Binder variants against a DUF2383 domain-containing protein

Target, a DUF2383 domain-containing protein from Salegentibacter: MKDSVRRLKELYILNKNLEMFYRKIREREKRLFLKSLLTRLVQEKSSFNHDIRRHLMRYTKRDPASEVKALVESRKFMPETGREKIEAVCLKMELNSYKLCQEALTKTTVGEIRATLLEHRQQMRELLENLKTMNKYVL

Starting binder: SKARYEAIKALMEAHAEAVLTGKVEEMKPKIRKLTEDAHANGVPKEAMVSIAGANEPKNDKTAQKVLDFIESVFDELNG

Folding the sequences together gives this model.
């Protein structure tokens, strides 16, 4: 690791847990606009996770997917569900994902990995703006 | 405000229905009325466009048609 590999693993594990969480609540959600939001979130996380998994496999020679199963059981990175509206939970979780992406960028010097992180950080920034607007007008 | 939330929710539901079914022309009277309700409850055009954009796949022609119509109704109400 070095710190860069550890940060990439943490980012991958969080975002994979988020992808699975969003898929699960999407299955139960009856409100079409929330299903659409969750569908976009799943698509964004799936694309990001595909790219990061590929880089981790090349760099570490191991598939990080097996570690996600163990962490789901430990609940270390799973979102907490409570009284909050789903759109507020999504905003909170995407802010956390954005923070971890920024931390990974501070530790990563490999150009191809940095390009991946920068592209997805920009996509998260755009989505965060939209989520913030949604939460502003819903509350 | 609860009324503003319900207006946004109702319009976004109609938007999603029009996109999923492809019945854009059939849905226009309902979408117009819901857009008028959102406007009356103080939802700015730019906020509604941003919220709808969060929920649309890129380059979806049907989704863009519905969003364009919503914008046009806001423009009528604001002009």
């Amino acid at each position: 690791m070095k710190d860069s590999v550890r940060r990439l693993k943490e980012l991958y594990i969080l975002n994979k847990n988020l992808e699975m969480f969003y898929r699960k609540i999407r299955e139960r959600e009856k409100r079409l606009f929330l299903k659409s939001l969750l569908t976009r979130l799943v698509q964004e996380k799936s694309s990001f996770n595909h790219d990061i998994r590929r880089h981790l496999m090349r760099y570490t020679k191991r598939d990080p997917a097996s570690e996600v199963k163990a962490l789901v059981e430990s609940r270390k990175f799973m979102p907490e569900t409570g009284r909050e509206k789903i759109e507020a939970v999504c905003l909170k979780m995407e802010l956390n994902s954005y923070k971890l992406c920024q931390e990974a960028l501070t530790k990563t010097t490999v150009g191809e990995i940095r390009a991946t992180l920068l592209e997805h950080r920009q996509q998260m920034r755009e989505l965060l703006e939209n989520l913030k607007t949604m939460n502003k007008y819903v509350l | 405000s609860k009324a503003r939330y319900e207006a946004i929710k109702a319009l976004m539901e109609a938007h999603a229905e029009a996109v999923l079914t492809g019945k854009v022309e059939e849905m226009k009277p309902k979408i117009r009325k819901l857009t008028e309700d959102a406007h009356a409850n103080g939802v700015p055009k730019e906020a509604m466009v941003s919220i709808a954009g969060a929920n649309e796949p890129k380059n979806d022609k049907t989704a863009q048609k519905v969003l364009d119509f919503i914008e046009s109704v806001f423009d009528e109400l604001n002009g």

Every structure and binding outcome here comes from a computed prediction of the interface, not from measurement.

1. True or false: M12Q, in helix 1, costs the starting binder some of its predicted binding. Result: True, predicted binding falls. Glutamine is more polar than methionine, but neither version can be placed reliably on the target, so no contacts explain the drop. The starting binder remains the current lead.

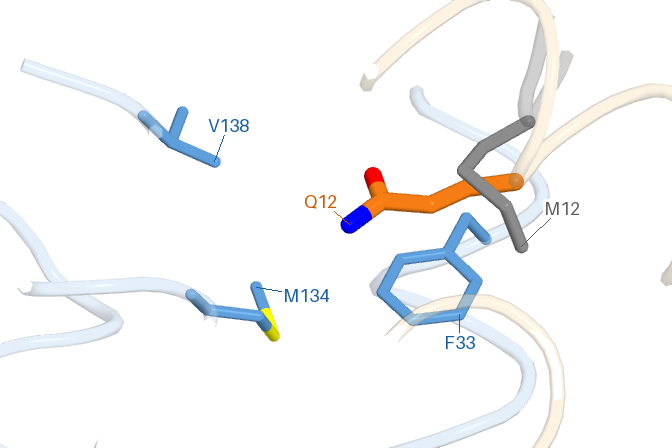
M12Q is shown with the old side chain in gray, the new one in orange, and target residues F33, M134 and V138 in blue. Dashes in these pictures mark polar contacts in a single prediction; the discussion ignores those that don't recur across predictions.

2. How is predicted binding affected by N55A, in the binder's helix 3? Result: Positively, and by a large margin. The binder goes from an uncertain placement to a well-defined one, with A55 resting against target F33, S36 and L37. A small, helix-favoring methyl group probably suits this mostly nonpolar patch better than asparagine's polar amide. This candidate becomes the current lead.

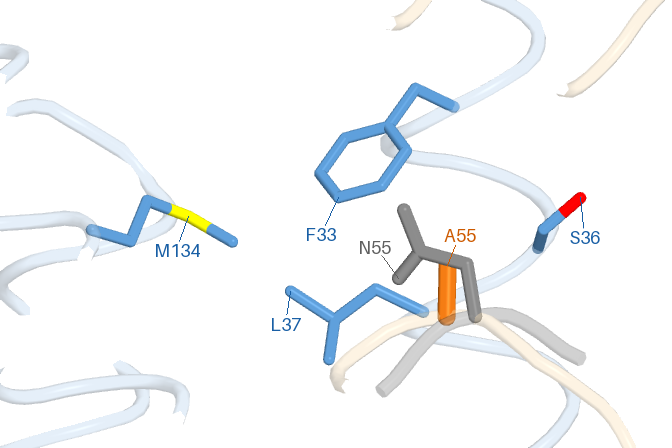
N55A is shown with target F33, S36, L37 and M134.

3. Is G53R, in helix 3, an upgrade over the current lead for predicted binding? Result: Yes, it is an upgrade. The backbone at position 53 keeps its hydrogen bond to target R40 and loses the one to target N130. Binder A55 gains a backbone hydrogen bond to target S36, and binder K58 switches its salt bridge from target E126 to E44. Binder A16 leaves target F33, and binder A54 loses its backbone bond to target R40. The arginine side chain has no evident partner, so the benefit may come from replacing a flexible glycine and steadying the helix. The current lead is now N55A+G53R.

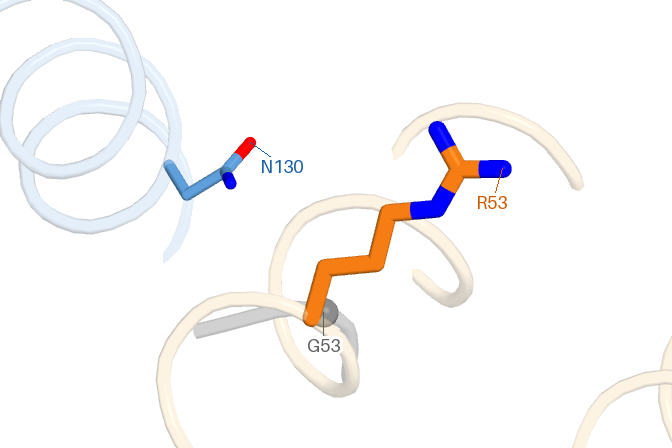
G53R is shown with target N130.

4. True or false: E13L, in helix 1, weakens the current lead's predicted binding. Result: True, and the predicted loss is large. Binder E13 lies against target R31 and L32 and hydrogen-bonds to the backbone of target L32 and F33. Leucine's side chain cannot form those bonds, which may be why this candidate has no dependable placement. E13 stays.

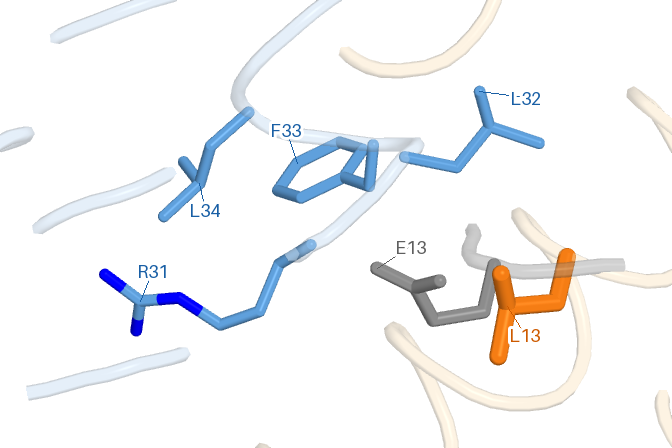
E13L is shown with target R31, L32, F33 and L34.

5. How is modelled binding affected by S50L, in helix 3? Result: Negatively, and severely so. Binder S50 hydrogen-bonds to target N130 and T133 while sitting against the latter. With leucine, the model finds no convincing arrangement of the complex. The site probably needs serine's hydroxyl, its small size, or both, and the current lead keeps S50.

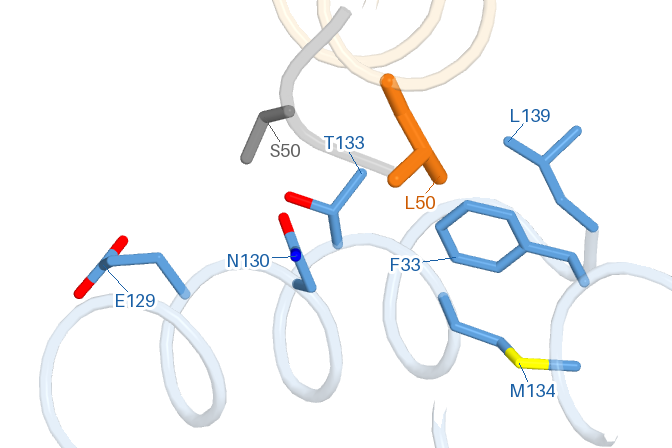
S50L is shown with target residues including N130, T133 and M134.

6. Is E13K an upgrade over the current lead for predicted binding? Result: No, it is a steep downgrade. Lysine makes no lasting contact with the target, giving up glutamate's hold on target R31, L32 and F33. The backbone bond from binder A55 to target S36 also disappears. Lysine cannot accept hydrogen bonds from backbone NH groups, and target R31 may repel it, so being long and polar is apparently not enough. The mutation is dropped.

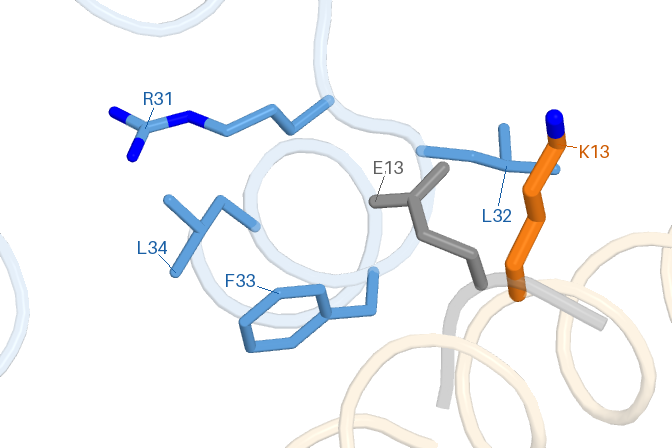
E13K is shown with target R31, L32, F33 and L34.

7. True or false: A54T, in helix 3, costs the current lead some predicted binding. Result: True, binding is predicted to weaken. Binder A54 touches target N130, while threonine also reaches target L131 and M134 and makes a backbone hydrogen bond to target R40. Binder Y5 meets target K85 as well. However, binder K9 approaches the like-charged target R31, and several polar links go: binder S50 to target T133, the binder E56 backbone to target R40, and binder K58 to target E44. The bulkier residue may nudge the binder out of position. A54 stays.

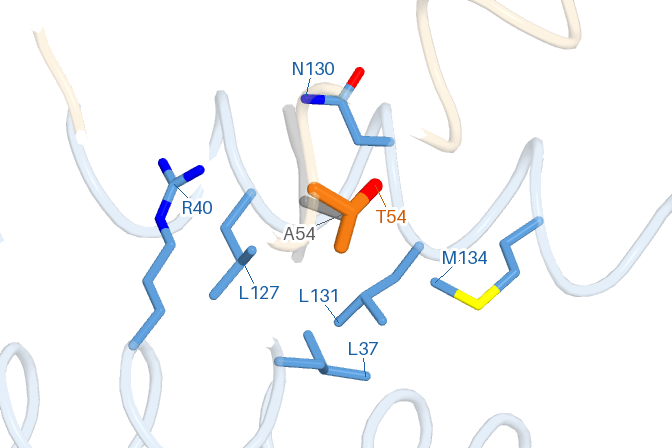
A54T is shown with target residues including R40, N130, L131 and M134.

8. How is predicted binding affected by K58Y, in a binder loop? Result: It isn't, really. Lysine lies along target R40 and forms a salt bridge with target E44, whereas tyrosine only grazes target Q123. The salt bridge therefore seems to contribute little, as is common for charge pairs exposed to water. The current lead keeps K58.

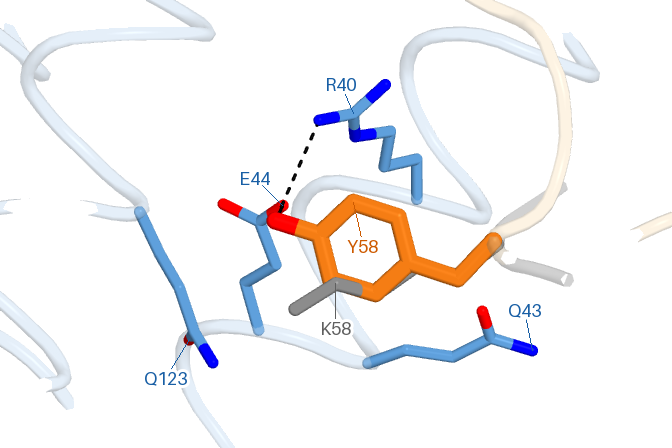
K58Y is shown with target R40, Q43, E44 and Q123.

9. Is E13I an upgrade over the current lead for modelled binding? Result: No, it is a major downgrade. Glutamate's contacts with target R31, L32 and F33 give way to a complex that cannot be modelled with confidence. Like leucine, isoleucine offers no side-chain acceptor for the target backbone, which is the likely problem. The current lead is unchanged.

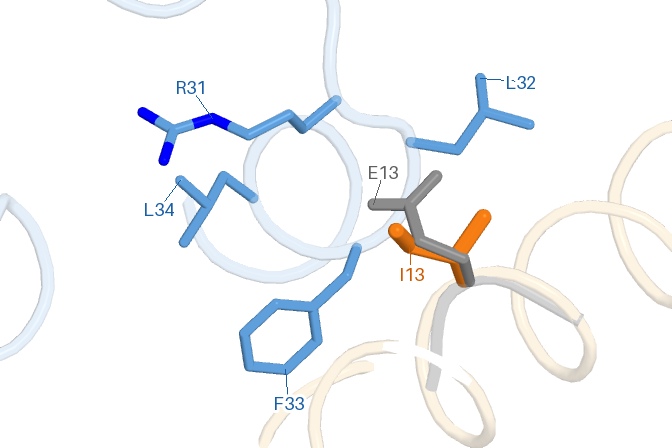
E13I is laid onto the earlier design's pose, with target R31, L32, F33 and L34.

10. True or false: E13Y reduces the current lead's predicted binding. Result: True, predicted binding drops sharply, and the binder's position becomes uncertain. Tyrosine can form hydrogen bonds, but a neutral hydroxyl on a bulky ring is presumably a poor substitute for the carboxylate that meets the backbone of target L32 and F33. E13 is kept.

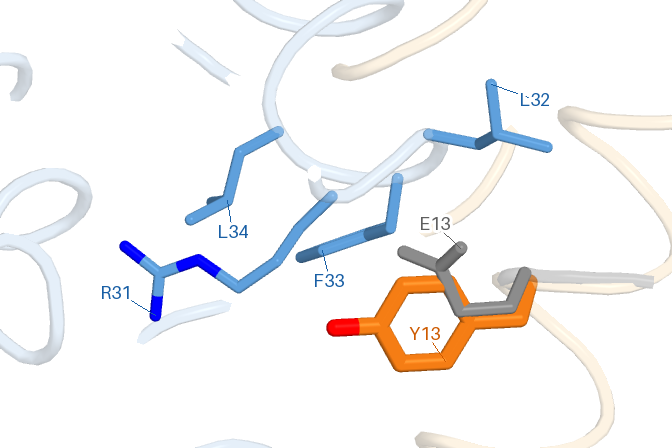
E13Y is shown with target R31, L32, F33 and L34.

11. How is computed binding affected by S1V, at the binder's N-terminus? Result: Negatively. Neither serine nor valine stays in contact with the target. Elsewhere, binder L20 comes to rest on target L32, and binder A55 loses its backbone bond to target S36. These distant changes do not clearly explain the decline. S1 stays.

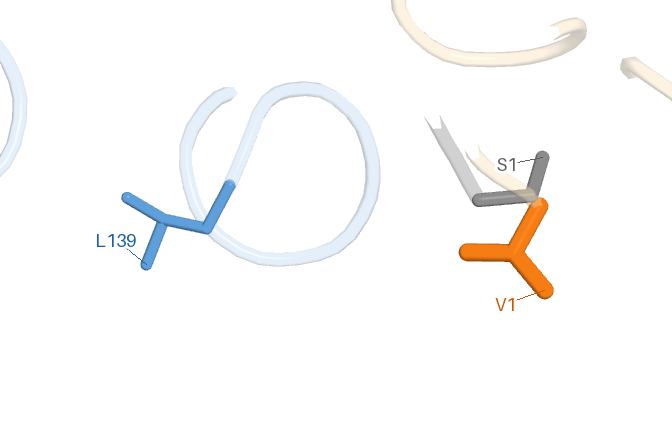
S1V is shown with target L139.

12. Is I8M, in helix 1, an upgrade over the current lead for predicted binding? Result: No, it is a downgrade. Both side chains lean on target Y137. With methionine, though, hydrogen bonds from binder S50 to target T133 and from binder A55 to target S36 are lost, and binder K9 sits near the positive target R31. The stiffer, branched isoleucine may hold this part of the interface in better alignment, and it is retained.

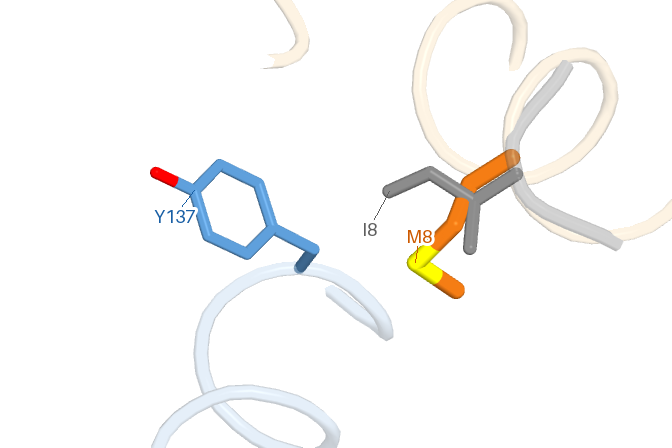
I8M is shown with target Y137.

13. True or false: I51L, in helix 3, costs the current lead some predicted binding. Result: True, and the predicted cost is heavy. Binder I51 nestles against target T133, M134 and Y137, while leucine misses Y137. Binder R4 also loses that tyrosine, and the hydrogen bonds from binder S50 to target T133 and binder A55 to target S36 disappear. The two side chains are equal in size, so the position of the branch probably matters. I51 stays.

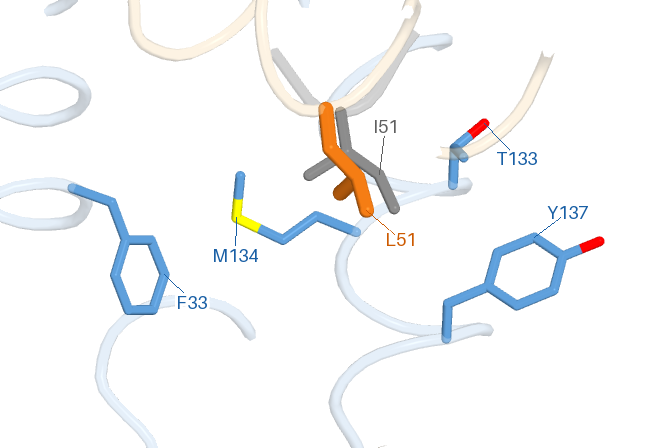
I51L is shown with target F33, T133, M134 and Y137.

14. How is predicted binding affected by A52L, in helix 3? Result: Positively. Alanine has no consistent target contact, and leucine only brushes target F33. Around it, binder A16 regains target F33 and binder A54 regains its backbone bond to target R40. In exchange, backbone bonds from binder A55 to target S36 and binder E56 to target R40 are lost, and binder K9 nears target R31. With so little direct contact, leucine may help by adjusting how the binder's helices sit around target F33. This candidate becomes the current lead.

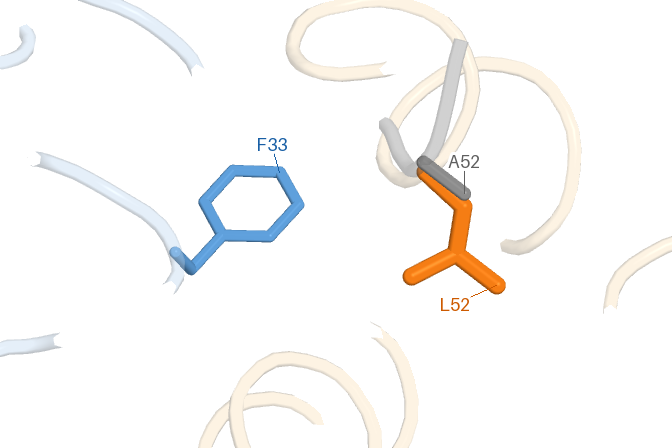
A52L is shown with target F33.

15. Is A54M an upgrade over the current lead for predicted binding? Result: No, it is a large downgrade. Methionine keeps alanine's contact with target N130 and its backbone bond to target R40, and adds target F33, L127, L131 and M134. Meanwhile, binder I51 loses target Y137. As with threonine, extra bulk here may disturb the surrounding fit by more than the new contacts repay. A54 is kept.

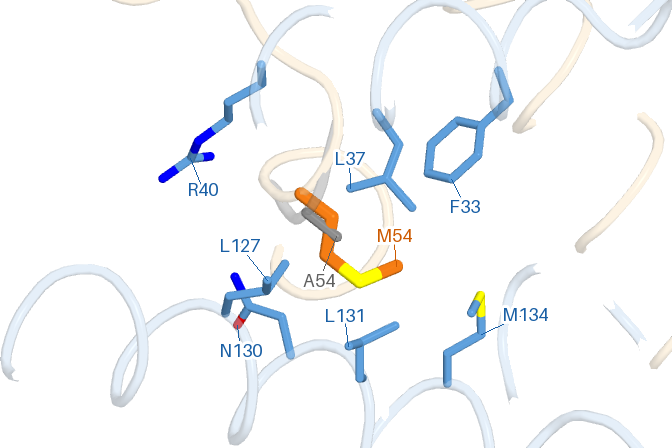
A54M is shown with target residues including F33, L127, N130, L131 and M134.

16. True or false: I51Y weakens the current lead's predicted binding. Result: True, predicted binding falls a long way. Isoleucine fits against target T133, M134 and Y137, but the tyrosine candidate has no reliable placement. Its large ring probably cannot match a site that suits isoleucine's shape. The mutation is not carried forward.

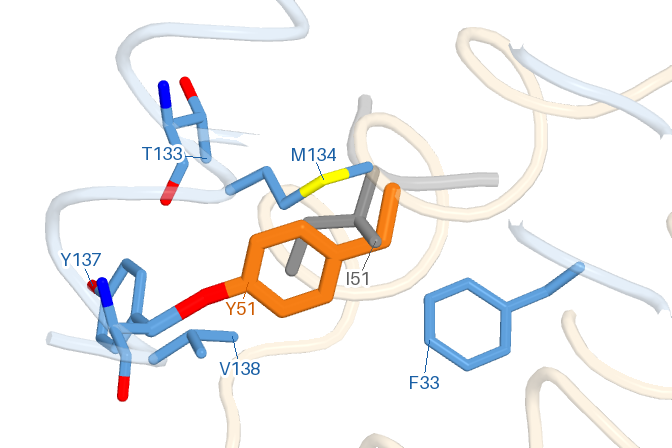
I51Y is shown with target F33, T133, M134, Y137 and V138.

The best candidate overall is A52L+G53R+N55A, with far better predicted binding than the starting binder and a confidently modelled interface.

Final binder: SKARYEAIKALMEAHAEAVLTGKVEEMKPKIRKLTEDAHANGVPKEAMVSILRAAEPKNDKTAQKVLDFIESVFDELNG

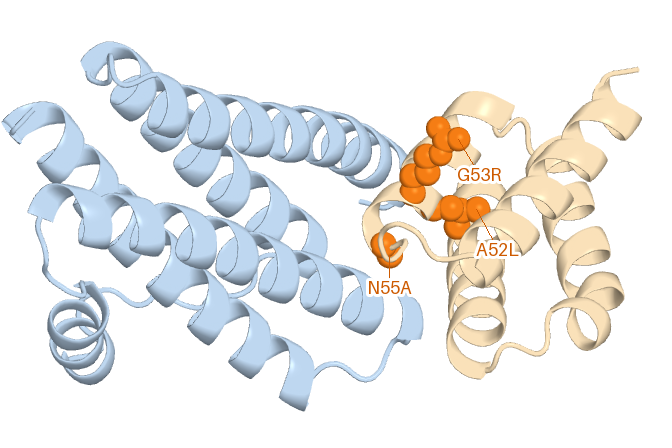
The whole final complex is shown with the target in pale blue, the binder in pale orange, and the side chains that differ from the start as orange spheres.

The predictions favor a binder whose helices 1 and 3 cover the target's nonpolar L32, F33, L37, M134, Y137 and V138, supported by well-placed hydrogen bonds. On binder helix 1, they favor glutamate at 13 to meet the backbone of target L32 and F33, isoleucine at 8 against target Y137, and methionine over glutamine at 12, which in the final model touches target F33, M134 and V138.

On binder helix 3, they favor serine at 50 to bond with target N130, isoleucine at 51 for its shape, and small alanines at 54 and 55. Leucine at 52 and arginine at 53 also help, perhaps indirectly, while loop position 58 accepts either lysine or tyrosine. The predictions argue against nonpolar, aromatic or positive replacements at 13, leucine at 50, a reshaped side chain at 51, asparagine at 55 and valine at 1. They also disfavor extra bulk at 54, even when it touches more of the target.